# Reading a nanobody's interface with an Hpt domain

The surface this nanobody covers is mostly helical, with hydrophobic side chains lying among acidic ones and an asparagine. It belongs to an Hpt domain-containing protein from Oceanobacter. All structures and binding changes here are computed predictions, not laboratory observations.

Target: MSSPVHFDADSLKLLKDVMEEEFDELIGLFVADSEERLPVMKAALQQQLAGELMSQAHSFKGASGNVCAVTLSEYNRQLEDHLRSASETSQYDWPLLTRLLDEVETEYLAVRRVIDDGL

Starting nanobody: DVQLVESGGGLVQPGGSLRLSCAASGDIFSIILMGWYRQAPGKQRELVATILMFDYIKYADSVKGRFTISRDNAKNTVYLQMNSLRPEDTAVYYCNAVIISSGGIPGKYWGQGTLVTVSS

Structure prediction before any mutation:
């Protein structure tokens, strides 16, 4: 198993170059959105609101991709895909979904540390 | 490749209105930022308005309350509604965007510019 790559370094460098002084603002918006979103996702999981959790995962996947946070984006894709598949059979594996959301949060905290250390 | 095509410039009297449009086309996976800059003769290009992720909007102080930026995500298009136009708004207006292409590659793009003239 390869070590997790939090950011695509090459894409992130290009994003910094093209965003210039707006880059820090973009990252700040991403952090603020993520920290509002995660409690909503945890609440949706606890209340077994599968549709809400799936919608949140979809949005988090997109936002993560836009800042080159490729592993965070991928974990949200996996969460979204499991929810979509479970909705087709109406059979939800809530222990699995809990582990997937734990992975999303753990990866976000790693991403946040990289951001805090300086991109 | 990505192209930005502006439209809507022209000659207008002081106090009048114009609406600029800028459509992005080509290899677009997502749009991070779209916005408008302007350049008057002999002056540096300056920010007019931008719209970022999560609909975060910024305006230059000189246009607040008179100009409104908006976008249509389905058409990859940004608009600038310019009201209460003044002679000092005379400039070439440039559309600008930061766009991620399908390969995950960010890029910065500019339109060709559209002339806005505010004169009696």
């Amino acid at each position: 198993m390869s070590s997790p790559v939090h950011f695509d370094a090459d894409s992130l460098k290009l994003l910094k170059d093209v965003m210039e002084e707006e880059f820090d603002e973009l990252i700040g918006l991403f952090v603020a959105d993520s920290e509002e979103r995660l409690p909503v996702m945890k609440a949706a999981l606890q209340q077994q609101l599968a549709g809400e959790l799936m919608s949140q995962a979809h949005s988090f996947k997109g936002a993560s991709g836009n800042v080159c946070a490729v592993t965070l984006s991928e974990y949200n894709r996996q969460l979204e895909d499991h929810l979509r598949s479970a909705s087709e059979t109406s059979q939800y594996d809530w222990p699995l979904l809990t582990r997937l959301l734990d992975e999303v949060e753990t990866e976000y905290l790693a991403v946040r540390r990289v951001i805090d250390d300086g991109l | 490749d990505v192209q930005l095509v502006e439209s809507g410039g022209g000659l207008v009297q002081p106090g009048g209105s114009l609406r600029l449009s800028c459509a992005a086309s080509g290899d677009i996976f997502s749009i991070i930022l779209m916005g408008w800059y302007r350049q008057a003769p002999g002056k540096q290009r300056e920010l007019v308005a931008t719209i970022l992720m999560f609909d975060y909007i910024k305006y230059a102080d000189s246009v607040k309350g008179r100009f409104t930026i908006s976008r249509d995500n389905a058409k990859n298009t940004v608009y600038l509604q310019m009201n209460s136009l003044r002679p000092e708004d005379t400039a070439v207006y440039y559309c600008n965007a930061v766009i991620i292409s399908s390969g995950g590659i960010p890029g910065k793009y500019w339109g060709q510019g559209t002339l806005v003239t505010v004169s009696s």

Residues are numbered sequentially along each chain, without an antibody numbering scheme. Each candidate makes a substitution in the nanobody and is compared with the incumbent, the best design so far.

1. Q: Any binding penalty from leucine 33 to glycine, in CDR1? A: None is predicted, and no bonus either. Leu33 rests against the target's Glu22, whereas glycine makes no lasting contact. Other contacts come and go, but the leucine appears dispensable. The starting design remains the incumbent.

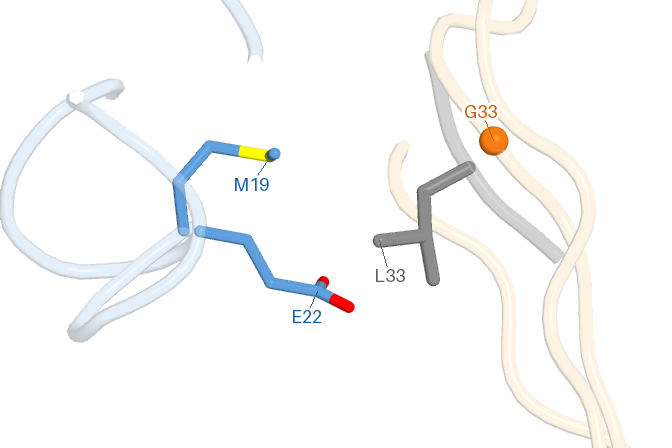
Leucine 33 to glycine near target Met19 and Glu22, with the old side chain gray, the new orange and target residues blue. Only one of the repeated predictions is pictured each time, with dashes for its possible hydrogen bonds; the text follows the consensus of the predictions, so the two can differ.

2. Q: Is isoleucine 105 to proline, in CDR3, a gain-of-affinity substitution? A: No, predicted affinity is about unchanged. Isoleucine grazes the target's Leu14 and proline sits more firmly against it, but that is not enough to displace the incumbent.

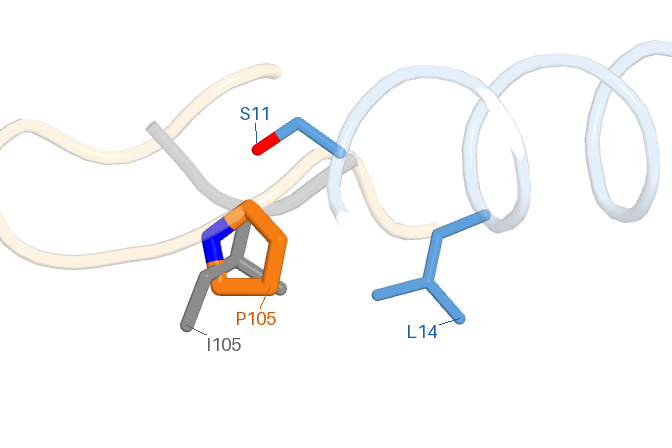
Isoleucine 105 to proline, with target Ser11 and Leu14.

3. Q: Which better describes the isoleucine 100 to methionine variant: a stronger binder than the incumbent, or a weaker one? A: Stronger, as modelled. Both CDR3 side chains lie against the target's Asn66, so the contacts don't explain the gain. Flexible, unbranched methionine may simply fit more comfortably. Met100 is carried forward.

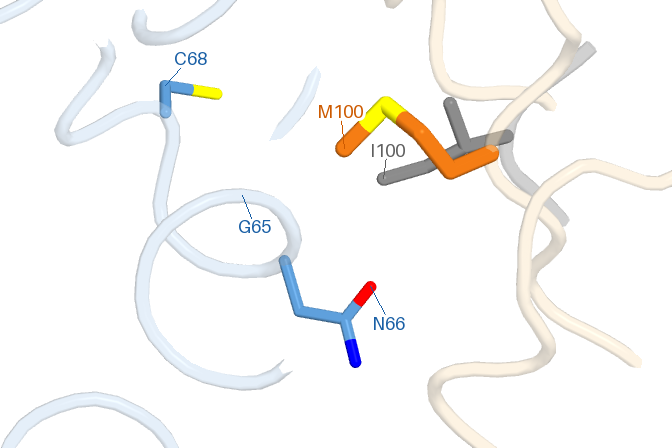
Isoleucine 100 to methionine, with target Gly65, Asn66 and Cys68.

4. Q: Any binding penalty from isoleucine 32 to phenylalanine, in CDR1? A: Yes, a predicted penalty. The ring keeps isoleucine's contacts with target Met19, Leu26 and Asn66 and adds Leu15. However, the nanobody loses hydrogen bonds to Glu25 and Ser11, and its Met100 leaves Asn66. The extra bulk probably unseats neighboring loops, and Ile32 stays.

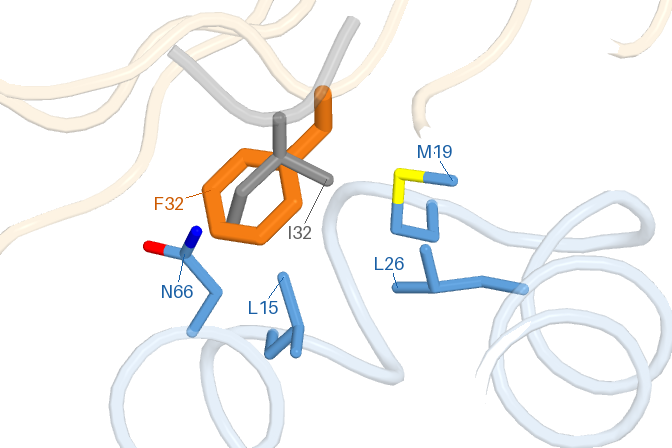
Isoleucine 32 to phenylalanine, with target Leu15, Met19, Leu26 and Asn66.

5. Q: Does tyrosine 56 to lysine, in CDR2, gain affinity? A: No, computed affinity holds level. Tyrosine hydrogen-bonds to the target's Glu25 and leans on Leu29. Lysine keeps only the Leu29 contact and forms no salt bridge, while the nanobody's Leu52 moves against Glu25. Tyr56 stays.

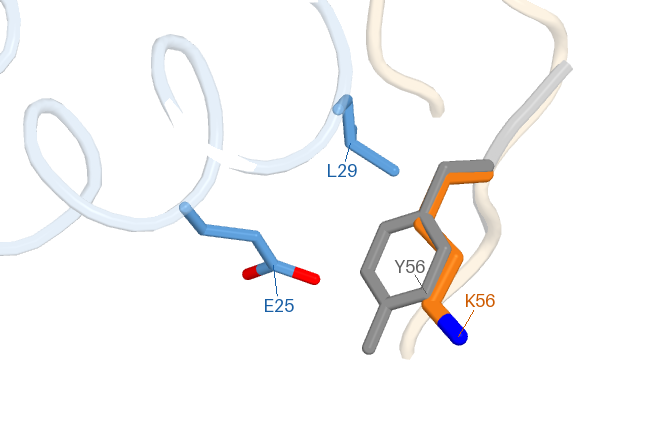
Tyrosine 56 to lysine, with target Glu25 and Leu29.

6. Q: Is the methionine 53 to phenylalanine variant stronger or weaker than the incumbent? A: Much weaker, by prediction. This CDR2 methionine touches target Leu26 and Asn66. Phenylalanine keeps Leu26 but trades Asn66 for Phe30 and Ala63, while the nanobody's Phe54 loses Leu29 and its Pro106 loses Ser11. A rigid ring seems to fit poorly where methionine can bend, so Met53 stays.

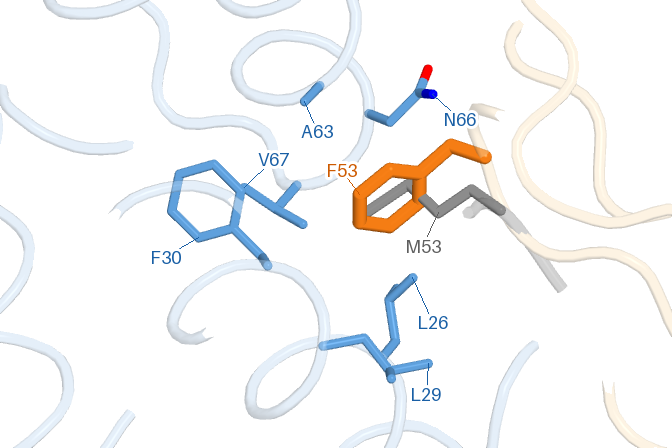
Methionine 53 to phenylalanine, with target residues including Leu26, Phe30, Ala63 and Asn66.

7. Q: Any binding penalty from leucine 33 to lysine? A: None; the prediction is a bonus. In the incumbent, leucine only brushes target Met19 and Glu22. Lysine lies along Glu22 and forms a salt bridge with it. Since glycine made no difference here, the gain likely comes from the charge pairing. Lys33 joins the incumbent.

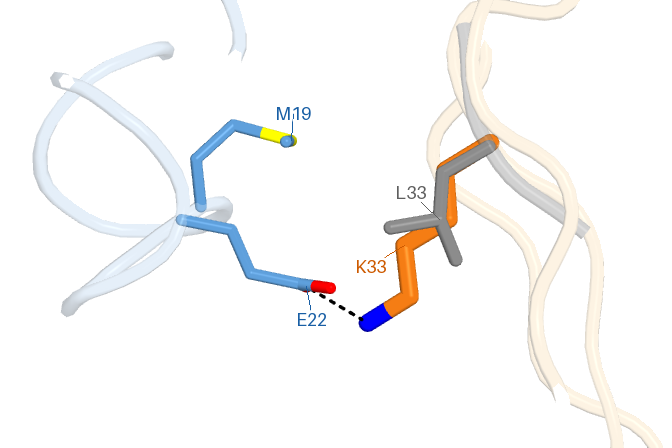
Leucine 33 to lysine, with target Met19 and Glu22.

8. Q: Is isoleucine 31 to tyrosine, in CDR1, a gain-of-affinity substitution? A: No, modelled affinity is much the same. Either residue merely skims the target's Asn66, so the ring has little to engage. New contacts from the nanobody's Ile32 and Leu52 bring no evident benefit, and Ile31 stays.

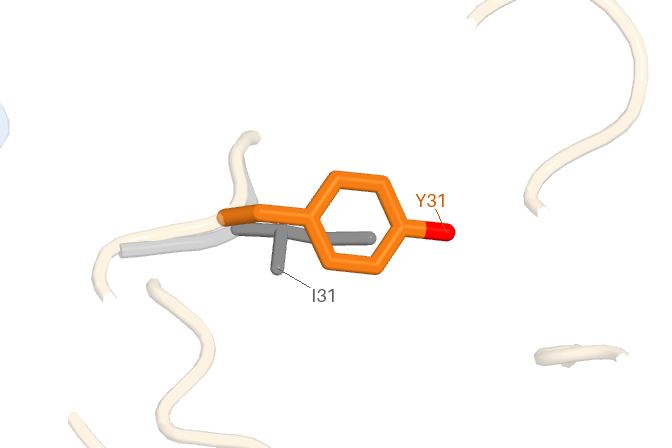
Isoleucine 31 to tyrosine, with no target residue close enough to draw.

9. Q: Does phenylalanine 54 to arginine, in CDR2, make a stronger binder or a weaker one? A: A weaker one is predicted. Phenylalanine covers target Leu29, Phe30, Asp33 and Ala63. Arginine keeps only Asp33 of these, forming salt bridges with it and Glu36, but approaches the target's like-charged Arg37. The nanobody's Met53 also shifts, and its Lys58 loses the bridge to Glu22. Together these changes may outweigh the new bridges. Phe54 stays.

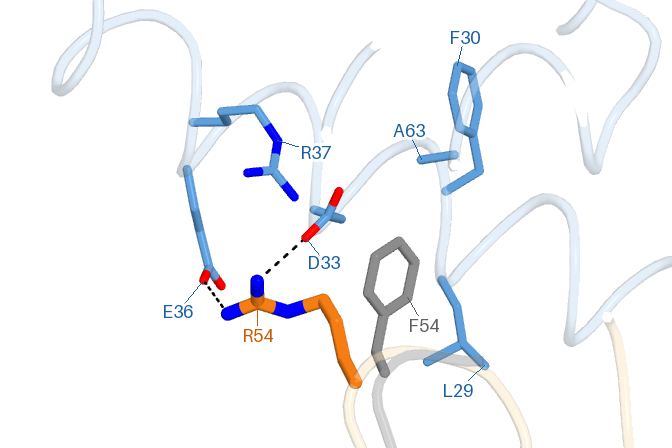
Phenylalanine 54 to arginine, with target residues including Leu29, Asp33, Glu36 and Arg37.

10. Q: Any binding penalty from serine 30 to glycine, in CDR1? A: None; it's a computed bonus. Serine's hydrogen bond to the target's Asn66 disappears, leaving glycine in only faint contact. Meanwhile, the nanobody's Phe29 settles onto target Gly62 and Gly65, and its Ile32 regains Met19, though its Val98 leaves Val18. Glycine plausibly frees the loop to lie closer to the helix. Gly30 is carried forward.

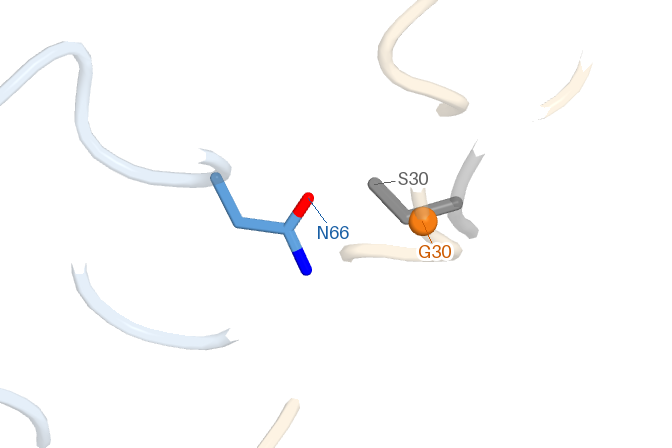
Serine 30 to glycine, with target Asn66.

11. Q: With Gly30 in place, does phenylalanine 54 to arginine gain affinity? A: No, predicted affinity is about unchanged. Arginine again bridges to target Asp33 and Glu36 and gives up Phe30 and Ala63. This time it keeps Leu29, reaches Ala32 and avoids the close approach to Arg37, which may explain why the earlier penalty disappears. Phe54 stays.

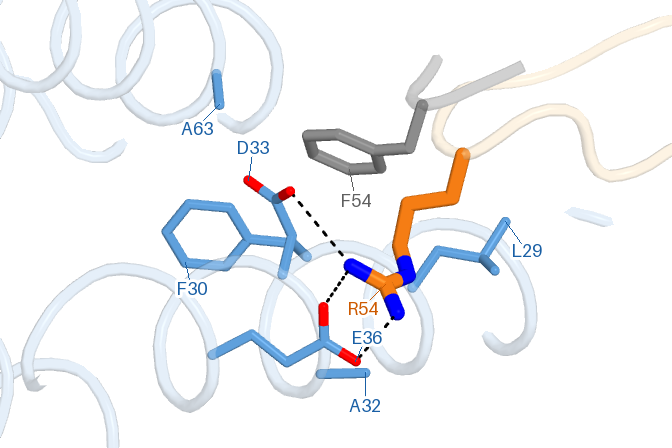
Phenylalanine 54 to arginine in the Gly30 design, with target residues including Leu29, Ala32, Asp33 and Glu36.

12. Q: Is the lysine 108 to alanine variant stronger or weaker than the incumbent? A: Neither; it is expected to bind equivalently. This CDR3 lysine touches the target's Val18 and hydrogen-bonds to its backbone. Alanine keeps the touch without the bond, suggesting the bond adds little. Lys108 stays.

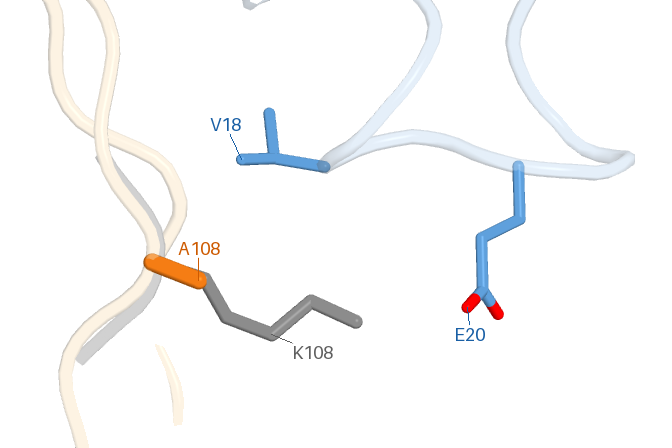
Lysine 108 to alanine, with target Val18 and Glu20.

13. Q: Any binding penalty from tyrosine 56 to aspartate? A: None is modelled, nor any bonus. Aspartate replaces the hydrogen bond to target Glu25 with a nearby like charge, yet still touches Leu29. The contacts don't explain why the expected repulsion costs so little. The incumbent stands.

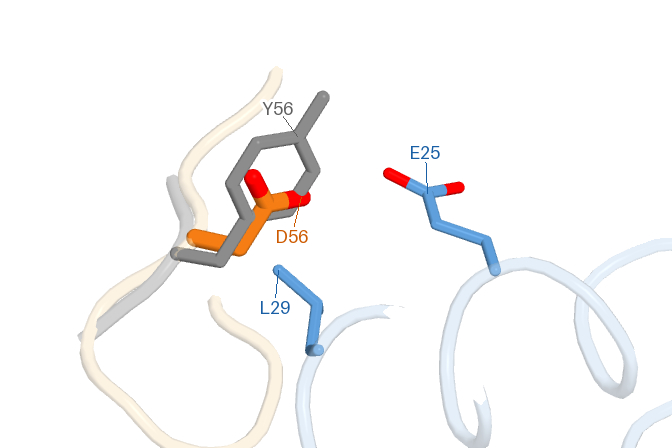
Tyrosine 56 to aspartate, with target Glu25 and Leu29.

14. Q: Is phenylalanine 54 to valine a gain-of-affinity substitution? A: No, computed affinity hardly moves. Valine holds none of the ring's contacts with target Leu29, Phe30, Asp33 and Ala63. The nanobody's Met53 shifts onto Leu29 and its Leu52 onto Glu25 and Leu26, perhaps compensating. Phe54 stays.

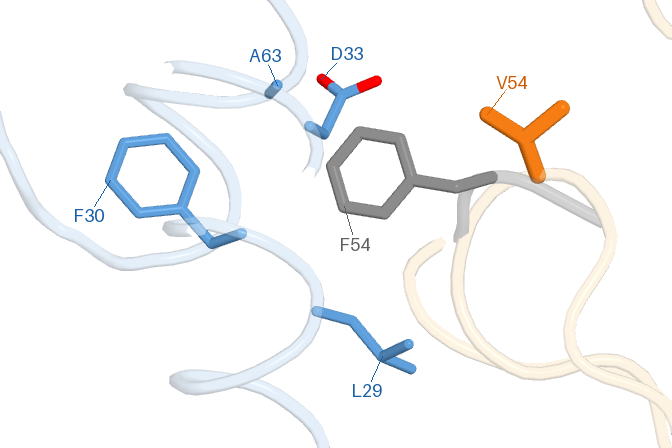
Phenylalanine 54 to valine, with target Leu29, Phe30, Asp33 and Ala63.

15. Q: Does isoleucine 31 to leucine make a stronger binder or a weaker one? A: Neither, by prediction. Like isoleucine and tyrosine, leucine scarcely reaches the target's Asn66, which suggests this side chain lies outside the working interface. Ile31 stays.

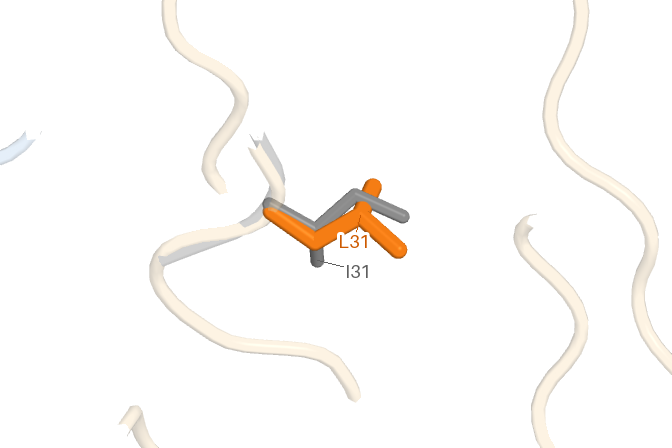
Isoleucine 31 to leucine, with no target residue near enough to show.

16. Q: Any binding penalty from phenylalanine 54 to leucine? A: No penalty is predicted, and no gain. Leucine keeps target Leu29 and Asp33 but loses Phe30 and Ala63, while the nanobody's Ile31 gains a backbone hydrogen bond to Asn66. As with valine, the ring looks replaceable. The incumbent stands.

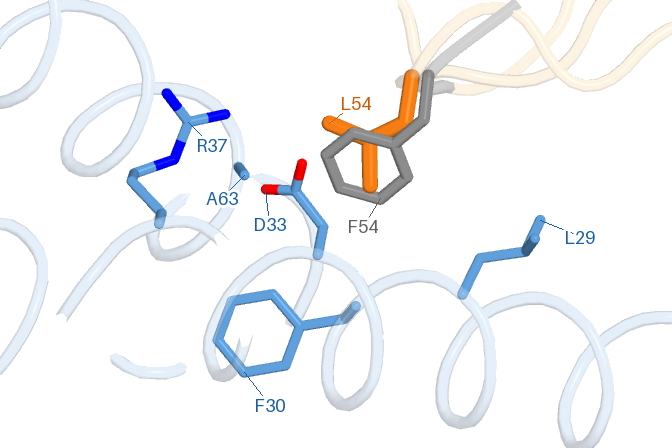
Phenylalanine 54 to leucine, with target residues including Leu29, Phe30, Asp33 and Ala63.

17. Q: Does tyrosine 56 to arginine gain affinity? A: No, modelled affinity stays level. Arginine swaps the hydrogen bond to target Glu25 for a salt bridge and keeps Leu29. With lysine and aspartate also making no difference, charge seems to matter little here. Tyr56 stays.

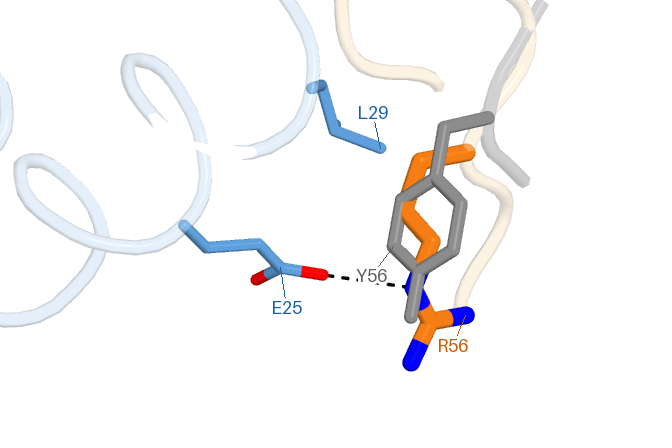
Tyrosine 56 to arginine, with target Glu25 and Leu29.

The best design is candidate 10, which combines isoleucine 100 to methionine, leucine 33 to lysine and serine 30 to glycine. It is predicted to bind far better than the starting nanobody, and its interface is modelled with confidence.

Final nanobody: DVQLVESGGGLVQPGGSLRLSCAASGDIFGIIKMGWYRQAPGKQRELVATILMFDYIKYADSVKGRFTISRDNAKNTVYLQMNSLRPEDTAVYYCNAVIMSSGGIPGKYWGQGTLVTVSS

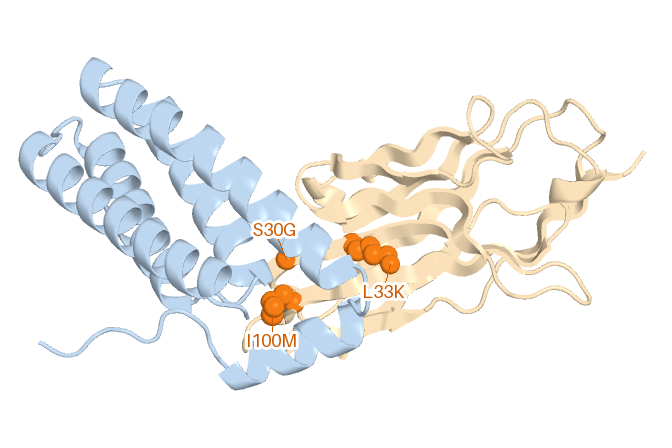
The final complex, with the target pale blue, the nanobody pale orange and side chains that differ from the start as orange spheres.

So what does this target want? The predictions favor nonaromatic hydrophobic side chains around its Leu26 and Asn66: the nanobody's Ile32, Met53 and Met100. They also favor lysine at nanobody position 33, paired with target Glu22, and glycine at position 30, which appears to let Phe29 reach target Gly62 and Gly65. The nanobody's Lys58 bridges to Glu22 and Glu25, its Pro106 covers Ser11, Leu14 and Leu15, and its Gly104 backbone bonds to Ser11, though these positions go untested.

Nanobody positions 31, 56, 105 and 108 tolerate the substitutions tried, and position 54 accepts smaller hydrophobic residues. The predictions argue against phenylalanine at position 32 and especially 53, and against arginine at 54 when it sits near the target's Arg37. An added salt bridge does not guarantee a predicted gain, so judge each substitution by what happens to the surrounding contacts too.